A methionine lay at the centre of the site, on a helix of the target, a CopG-family ribbon-helix-helix protein from Hyphomicrobiales. A 65-residue minibinder was modelled against this surface, and a script chose swaps to try on the best design so far, here called the working design. All structures and binding outcomes were computed, and none was measured.

The target sequence was: MTGKKPALGTSRVAAEHRIATMRQMAHIAHDAGQGLSGTEIAEQRALSIWHVRRTLRAAGLSCAGSENDRHVPLRLPRDLYDDVVVIADRRDLTIDRLIVRALESFVDREAEQTARGAA

The starting binder was: EEFFEKFSKRDLQKFISVMGKIFKRGSSSKSSEENLERKIKIARRYLKGNEDLYEFLVEILKELN

Folding the sequences together gives this model.
């Protein structure tokens, strides 16, 4: 077996690998929907935590990093990101903490508005 | 010409997107059969016209159920 000869075997192996990867991705997504943490999924399926997290991120899903947390990927416009960095530094917060607090405040206001409107 | 990829990169991206729709909310208050039927309906809707990918995902959904 020499040279460029193994195109058949290589192509078949690549196709089988892709199919196995797709099946594995669906199993990872299922486990996350069942409430397993990324660590639990990785351990149960003998996968790296990096692979589990990459798979879920690609599907737009998150696993429980802590029991109740959800990981939501965000893409921020550059101007907004720059403003967030300045505010976070001023308040001595990490960027993710600032974002969470802003969203908690928004959700509280929405809940209050809905309760008032229910009348 | 040897065609060796059962599923293209485009098929993979579509598969991932549909998985995200199926597993986004893990409500299990309904019966196992009702949940499976719901997931299959979603797969049919978004994989219309790609029967091989649809059948592959349905097989997996049944295994997971």
């Amino acid at each position: 077996m020499t040279g460029k000869k193994p195109a058949l075997g290589t192509s078949r192996v690549a196709a089988e690998h892709r199919i196995a990867t797709m099946r594995q991705m669906a199993h990872i997504a299922h486990d996350a929907g069942q409430g397993l943490s990324g660590t639990e999924i990785a351990e149960q399926r003998a996968l790296s935590i990096w692979h589990v997290r990459r798979t879920l991120r690609a599907a737009g899903l998150s696993c429980a990093g802590s029991e109740n947390d959800r990981h939501v990927p965000l893409r921020l416009p550059r101007d907004l990101y720059d403003d967030v960095v300045v505010i976070a530094d001023r308040r001595d917060l990490t960027i993710d903490r600032l974002i969470v607090r802003a969203l908690e405040s928004f959700v509280d206001r929405e809940a209050e508005q809905t309760a008032r409107g229910a009348a | 010409e040897e065609f060796f990829e059962k599923f293209s990169k485009r098929d993979l991206q579509k598969f991932i997107s549909v998985m995200g729709k199926i597993f986004k909310r893990g409500s299990s208050s309904k019966s196992s059969e009702e949940n499976l039927e719901r997931k299959i309906k979603i797969a049919r809707r978004y994989l219309k016209g790609n029967e091989d990918l649809y059948e592959f995902l349905v097989e997996i959904l049944k295994e997971l159920n």

That methionine, target Met22, was surrounded by binder Phe7 from the N-terminal loop, Leu12 and Phe15 from helix 1, and Phe56 from helix 3. Flanking this cluster, binder Glu5 and Glu63 formed salt bridges with target Arg18 and Arg23, respectively.

The first candidate was Phe15→Ile + Glu59→Ala. Phe15 lay against target Met22 and Ala26, while Glu59, in helix 3, grazed target Arg23. The variant was predicted to bind far less avidly than the working design. The binder shifted, and Ile15 kept only Met22. The shorter side chain probably could not span the surface that the ring had covered, although its effect was not separated from that of Ala59.

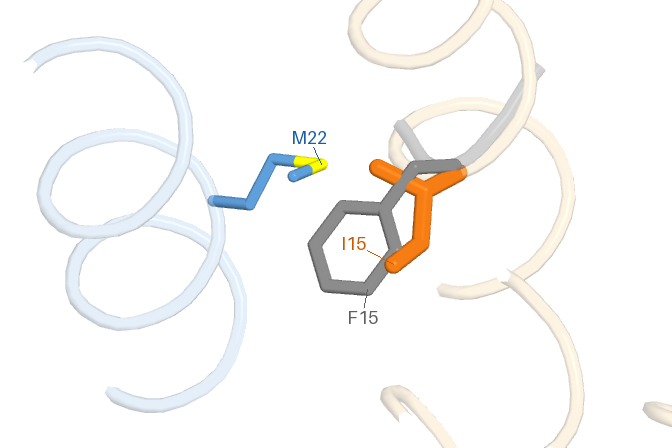
Phe15→Ile beside target Met22, with the old side chain in gray, the new one in orange and target residues in blue. Throughout, dashed lines are the polar contacts of just the one model drawn; the discussion ignores those that don't recur across predictions.

Ile16→Val + Leu64→Val changed a helix 1 residue touching target Met25, Ala58 and Ala59, and a helix 3 residue touching target His27 and His30. The model estimated that the pair diminished binding. Both valines kept these partners, and Val64 added a backbone hydrogen bond to His30. Smaller side chains may have filled the same spaces less snugly.

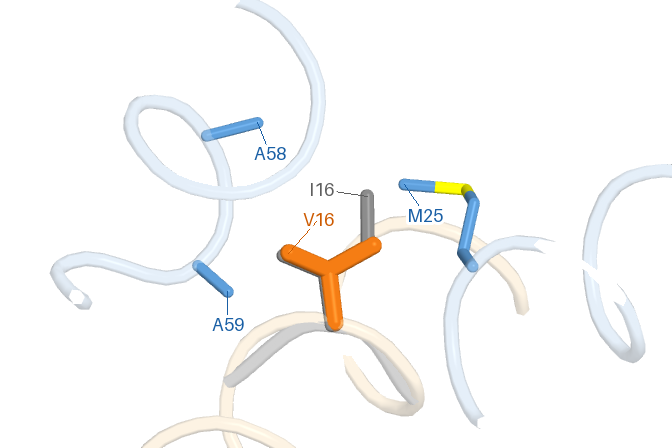
Ile16→Val beside target Met25, Ala58 and Ala59.

Glu59→Val + Leu64→Met was tried next, at the helix 3 positions grazing target Arg23 and resting on the target histidines. Binding dropped sharply, according to the model. Met64 retained both histidines and added target Ala26, while Val59 still grazed Arg23, so the local contacts did not explain the loss. Valine's poor fit to helices may have contributed.

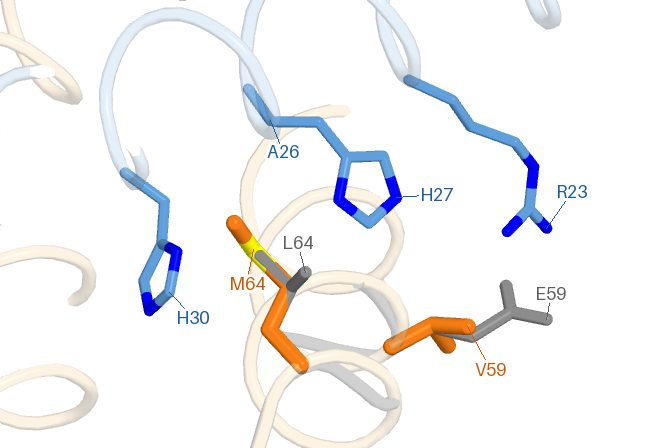
Glu59→Val + Leu64→Met with target Arg23, Ala26, His27 and His30.

Leu12→Gln replaced a helix 1 leucine that leaned on target Met22. The prediction was enhanced binding, and this candidate became the working design. Gln12 kept Met22, reached target Met25 and hydrogen-bonded to target Arg18. The binder also shifted, bringing its Lys24 onto target Leu61 and its Arg25 into a salt bridge with target Asp108. Glutamine seemed to suit the border of the hydrophobic patch, offering methylenes to the methionines and an amide to the arginine.

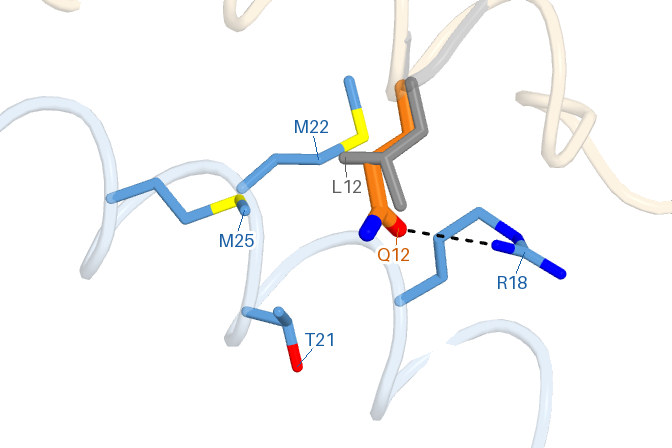
Leu12→Gln among target Arg18, Thr21, Met22 and Met25.

Leu53→Phe + Ile60→Val altered helix 3, where Leu53 skimmed target Met22 and Ile60 sat against target Arg23 and Ala26. This variant was expected to bind much less avidly than the working design. Phe53 settled onto Met22, but Val60 no longer reached Ala26, and the salt bridges of binder Glu5 and Arg25 disappeared. Either crowding by the ring or a gap beside the valine could have been responsible.

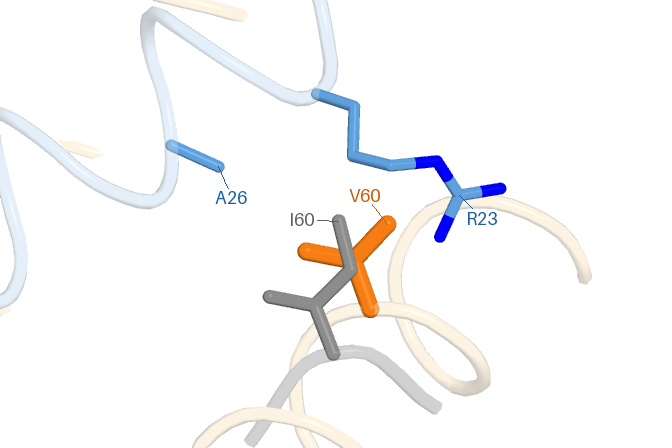
Ile60→Val beside target Arg23 and Ala26.

Lys9→Glu + Leu64→Ile reversed a helix 1 charge at the fringe of target Arg18 and reshaped the residue on target His27 and His30. By the model's estimate, binding weakened. Glu9 formed no salt bridge with Arg18, and although Ile64 added target Ala26, binder Lys24 and Arg25 lost their partners. As with valine, branching near the backbone may have been unfavorable at position 64.

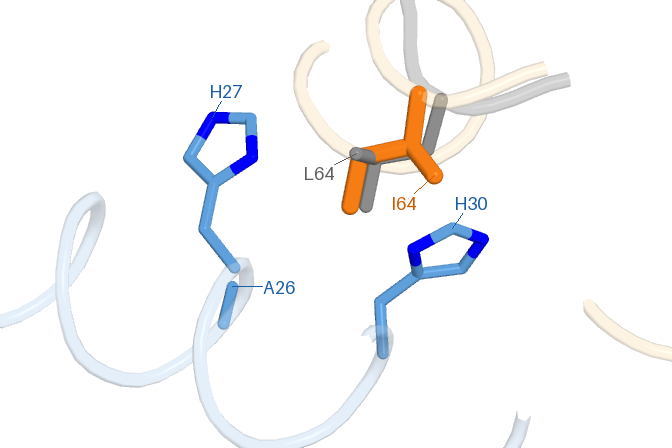
Leu64→Ile beside target Ala26, His27 and His30.

Glu59→Met + Ile60→Leu changed neighbours in helix 3, the first brushing target Arg23 and the second covering both Arg23 and Ala26. Modelled binding fell. Met59 remained peripheral, Leu60 kept only Arg23, and binder Gln12 lost its hydrogen bond. Since valine had also missed Ala26, isoleucine's shape may have mattered here, though neither replacement was tested alone.

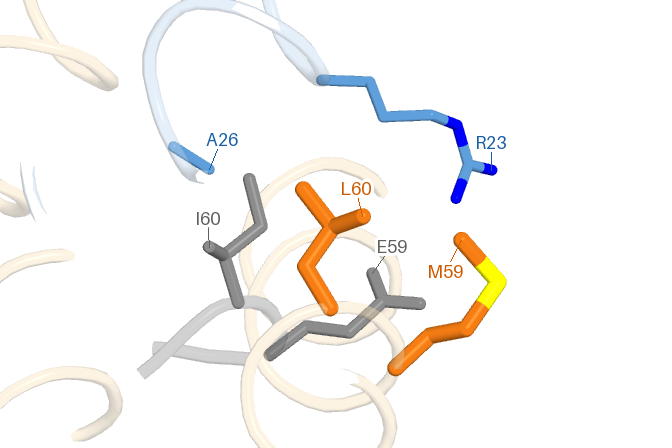
Glu59→Met + Ile60→Leu with target Arg23 and Ala26.

Phe7→Met + Asp11→Lys replaced a loop residue that covered target Ile19 and Met22 and made a backbone hydrogen bond to Arg18, together with a helix 1 residue lacking a stable partner. The prediction was reduced binding. In a shifted pose, Met7 touched Arg18 and Met22, while binder Phe4 took over Ile19 and the backbone bond. Binder Gln12 lost its hydrogen bond and its hold on Met22, suggesting that the ring had helped to organize this corner.

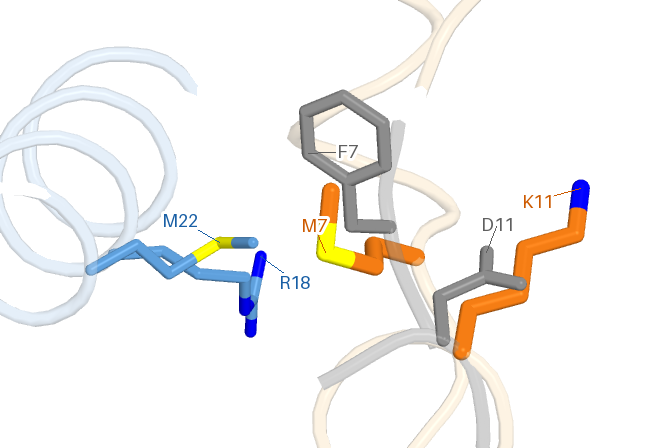
Phe7→Met + Asp11→Lys with target Arg18 and Met22.

Lys9→Ile + Glu59→Lys involved residues in only glancing contact with target Arg18 and Arg23, respectively. The variant was predicted to bind about as well as the working design and was not kept. Ile9 lay against Arg18, Lys59 had no lasting partner, and binder Glu5 lost its salt bridge. Position 59 apparently did not require a negative charge.

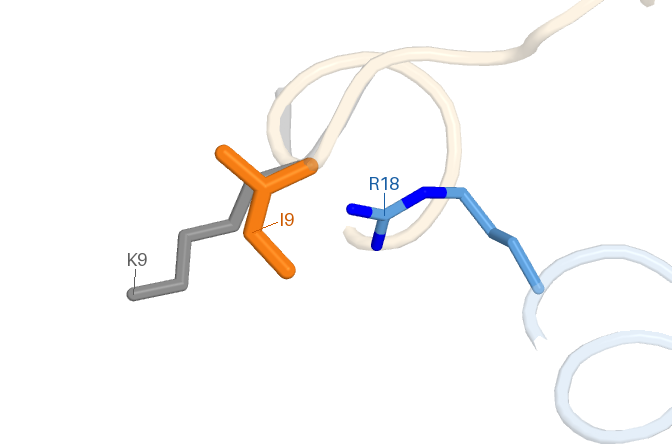
Lys9→Ile beside target Arg18.

Phe3→Glu + Ile16→Ser put polar groups in place of a loop ring on target Arg12 and the isoleucine on target Met25, Ala58 and Ala59. The model estimated essentially unchanged binding, and the working design stood. Glu3 left the interface, whereas Ser16 hydrogen-bonded to the backbone of Ala58 and Ala59, perhaps compensating for lost packing.

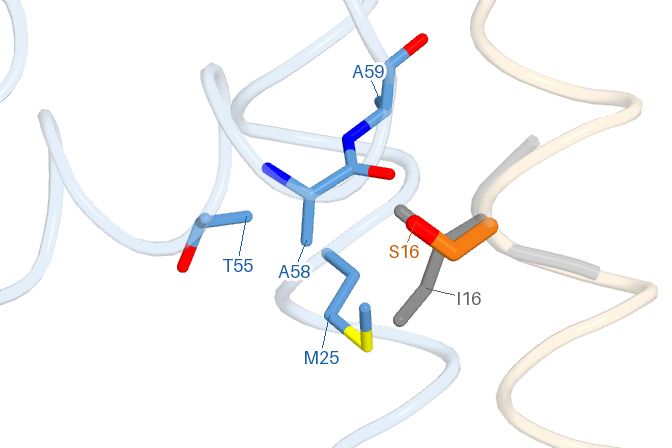
Ile16→Ser among target Met25, Thr55, Ala58 and Ala59.

Gly20→Leu + Lys24→Leu was tried in helix 1, where Gly20 just reached target Ala59 and Leu61, and Lys24 rested on Leu61. Computed binding dropped steeply. The binder moved, placing Leu20 against target Ala29, Ala59 and Arg101, and Leu24 against target Arg91 and Arg101, while Gln12 lost its hydrogen bond. Bulk in place of glycine plausibly levered the helix out of position.

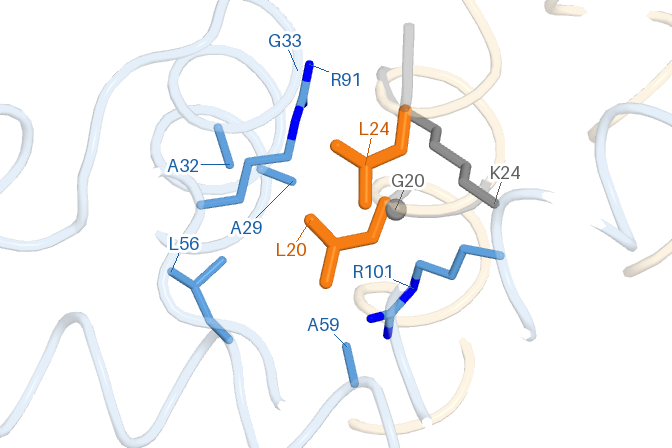
Gly20→Leu + Lys24→Leu with target residues including Ala29, Ala59, Arg91 and Arg101.

Ser17→Leu enlarged a helix 1 residue at the edge of target Ala58 and Ala59. The prediction was no real effect on binding, and the swap was not carried forward. Leu17 stayed just as marginal, probably because it pointed mostly past the target.

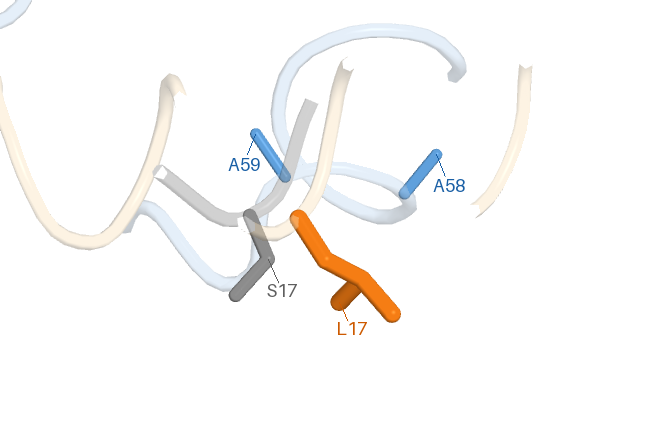
Ser17→Leu near target Ala58 and Ala59.

Asp52→Trp changed a helix 3 residue with no persistent target contact. The variant was expected to bind far less avidly than the working design. Trp52 found no partner either, yet binder Glu5 and Gln12 lost their bonds to target Arg18, and binder Lys24 left target Leu61. The effect was presumably indirect, perhaps because aspartate had stabilized the start of its helix.

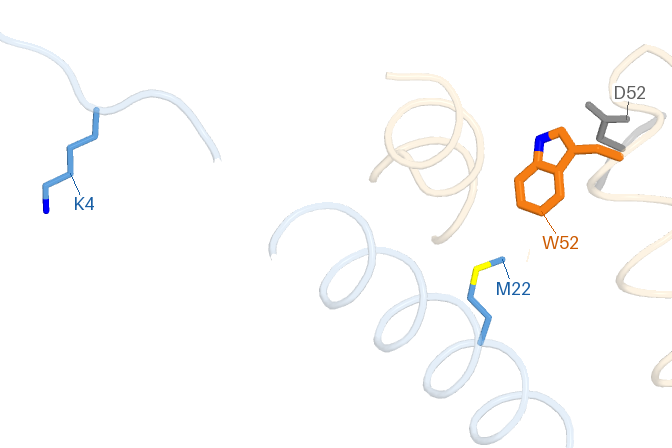
Asp52→Trp with target Lys4 and Met22.

Gly20→Leu was then tested alone, at the glycine bordering target Ala59 and Leu61. The model estimated greatly diminished binding. It could not place the binder reliably, so no new contacts could be read. This swap was thus sufficient for a large predicted loss, consistent with a shortage of room beside helix 1.

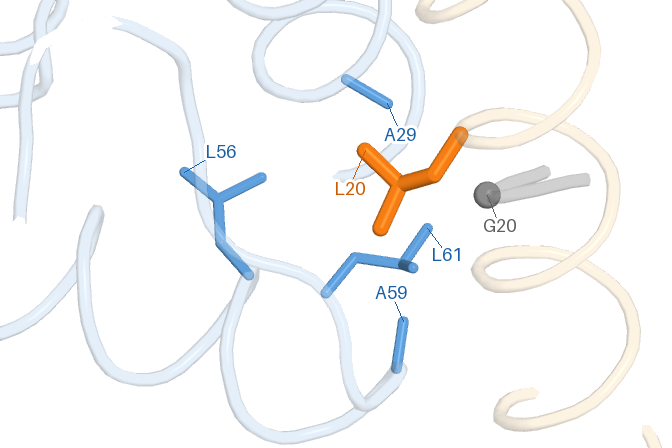
Gly20→Leu with target Ala29, Leu56, Ala59 and Leu61.

Phe3→Met + Leu64→Lys replaced the ring on target Arg12 and the leucine on target His27 and His30. Binding declined in the model. Met3 made no stable contact, and Lys64 kept the histidines but brought its positive charge close to target Arg45. Repulsion was a plausible cause, particularly as an earlier candidate had tolerated losing Phe3.

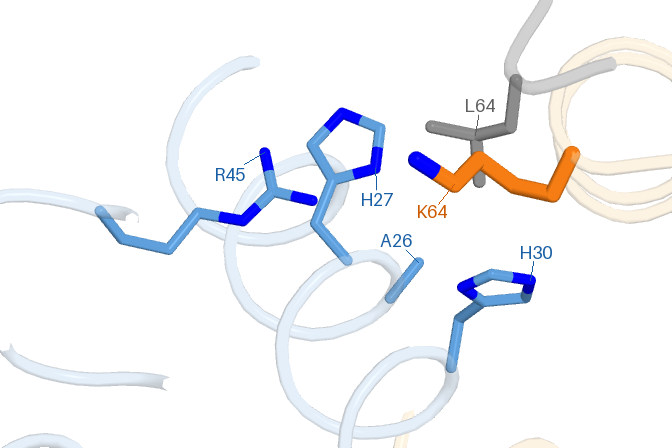
Leu64→Lys with target Ala26, His27, His30 and Arg45.

Leu64→Met, on its own, revisited the leucine lying against those target histidines. Predicted binding was about the same, and leucine was retained. Met64 covered target Ala26, His27 and His30, so a flexible nonpolar chain appeared acceptable. This pointed to Glu59→Val as the liability in the earlier pairing, although the working design had since changed.

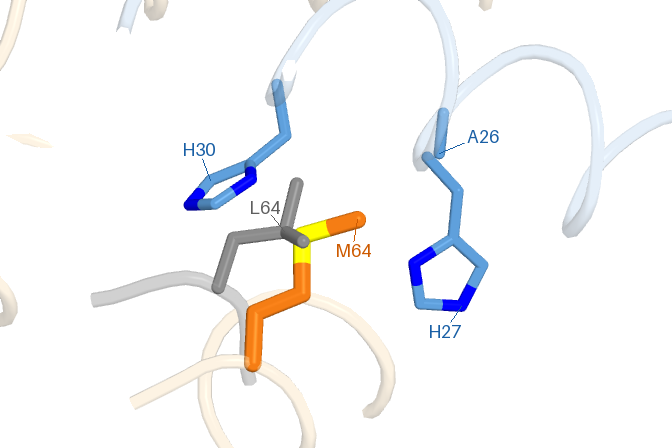
Leu64→Met beside target Ala26, His27 and His30.

Phe3→Arg + Ser8→Thr altered the N-terminal loop, where Phe3 touched target Arg12 and Ser8 skimmed target Arg18. The variant was predicted to bind about as avidly as the working design and was set aside. Arg3 had no steady partner and Thr8 remained marginal. As the pose shifted, binder Phe4 replaced Phe7 on target Ile19, suggesting that the loop could rearrange at little cost.

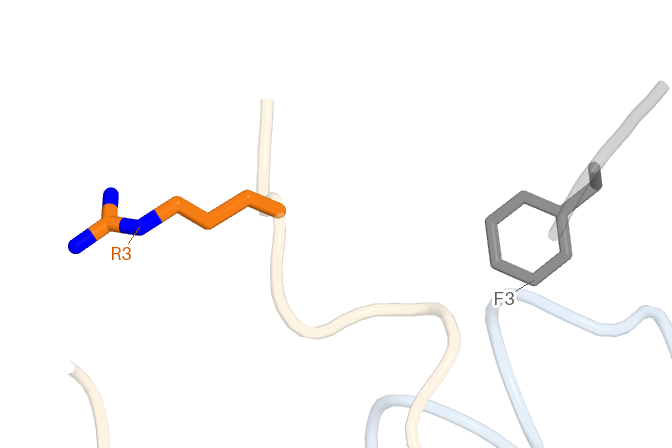
Phe3→Arg, with no target residue near enough to be drawn.

Glu5→Leu replaced the loop glutamate paired with target Arg18. The model estimated no appreciable change in binding, and glutamate stayed. Leu5 lay instead on target Ala14 and Ala15. Either this packing offset the missing salt bridge, or the bridge had contributed little.

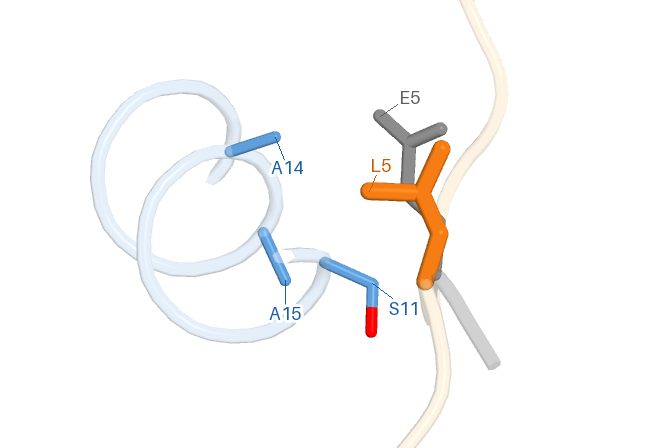
Glu5→Leu with target Ser11, Ala14 and Ala15.

Phe23→Glu + Asn50→Gln changed a helix 1 ring resting on target Ala29 and His30, and a loop residue without a stable target partner. Binding rose, according to the model, and both swaps entered the working design. Glu23 preserved the ring's contacts and added a hydrogen bond to His30, while Gln50 stayed off the interface. Elsewhere, binder Phe4 gained target Arg12 and binder Glu5 lost its salt bridge. The new hydrogen bond was a likely reason for the gain, but neither swap was isolated.

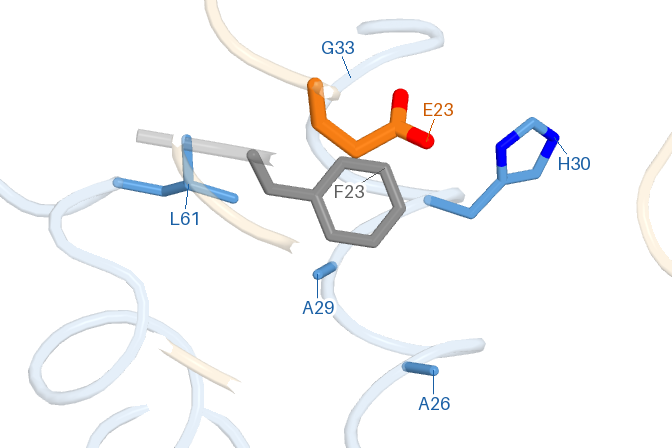
Phe23→Glu among target Ala26, Ala29, His30, Gly33 and Leu61.

The best design overall therefore carried Leu12→Gln + Phe23→Glu + Asn50→Gln. It was predicted to bind far better than the starting binder, and its interface was modelled with confidence.

Its sequence was: EEFFEKFSKRDQQKFISVMGKIEKRGSSSKSSEENLERKIKIARRYLKGQEDLYEFLVEILKELN

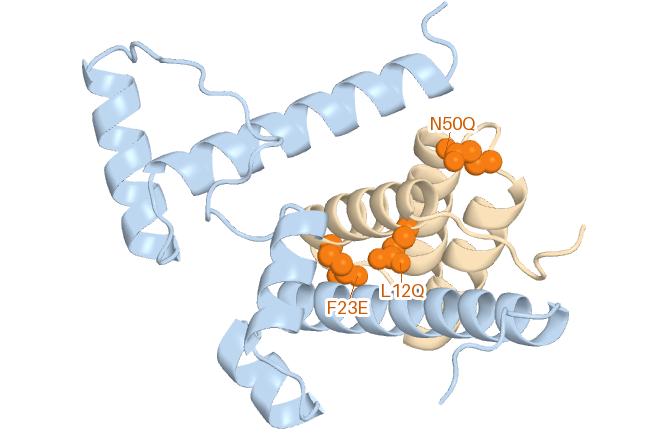
The whole final complex, with the target in pale blue, the binder in pale orange and the side chains that differ from the start as orange spheres.

Taken together, the predictions favored a hydrophobic centre bordered by polar side chains that could both pack and hydrogen-bond. Binder Phe7, Phe15 and Phe56 enclosed target Met22, binder Ile16 and Met19 extended the contact to target Met25 and Ala26, and binder Ile60 and Glu63 met target Arg23 through packing and charge. At the borders, the favored design placed glutamine at position 12 against target Arg18 and glutamate at 23 against target His30, with its Arg25 paired to target Asp108. Position 64 was best served by leucine or methionine, while positions 3, 5, 8 and 17 tolerated some change. The predictions argued most directly against bulk at binder Gly20 and tryptophan at binder Asp52. On the weaker evidence of paired swaps, they also disfavored removing the rings at 7 and 15, replacing Ile60, placing valine at 59, and putting a β-branched or positively charged side chain at 64.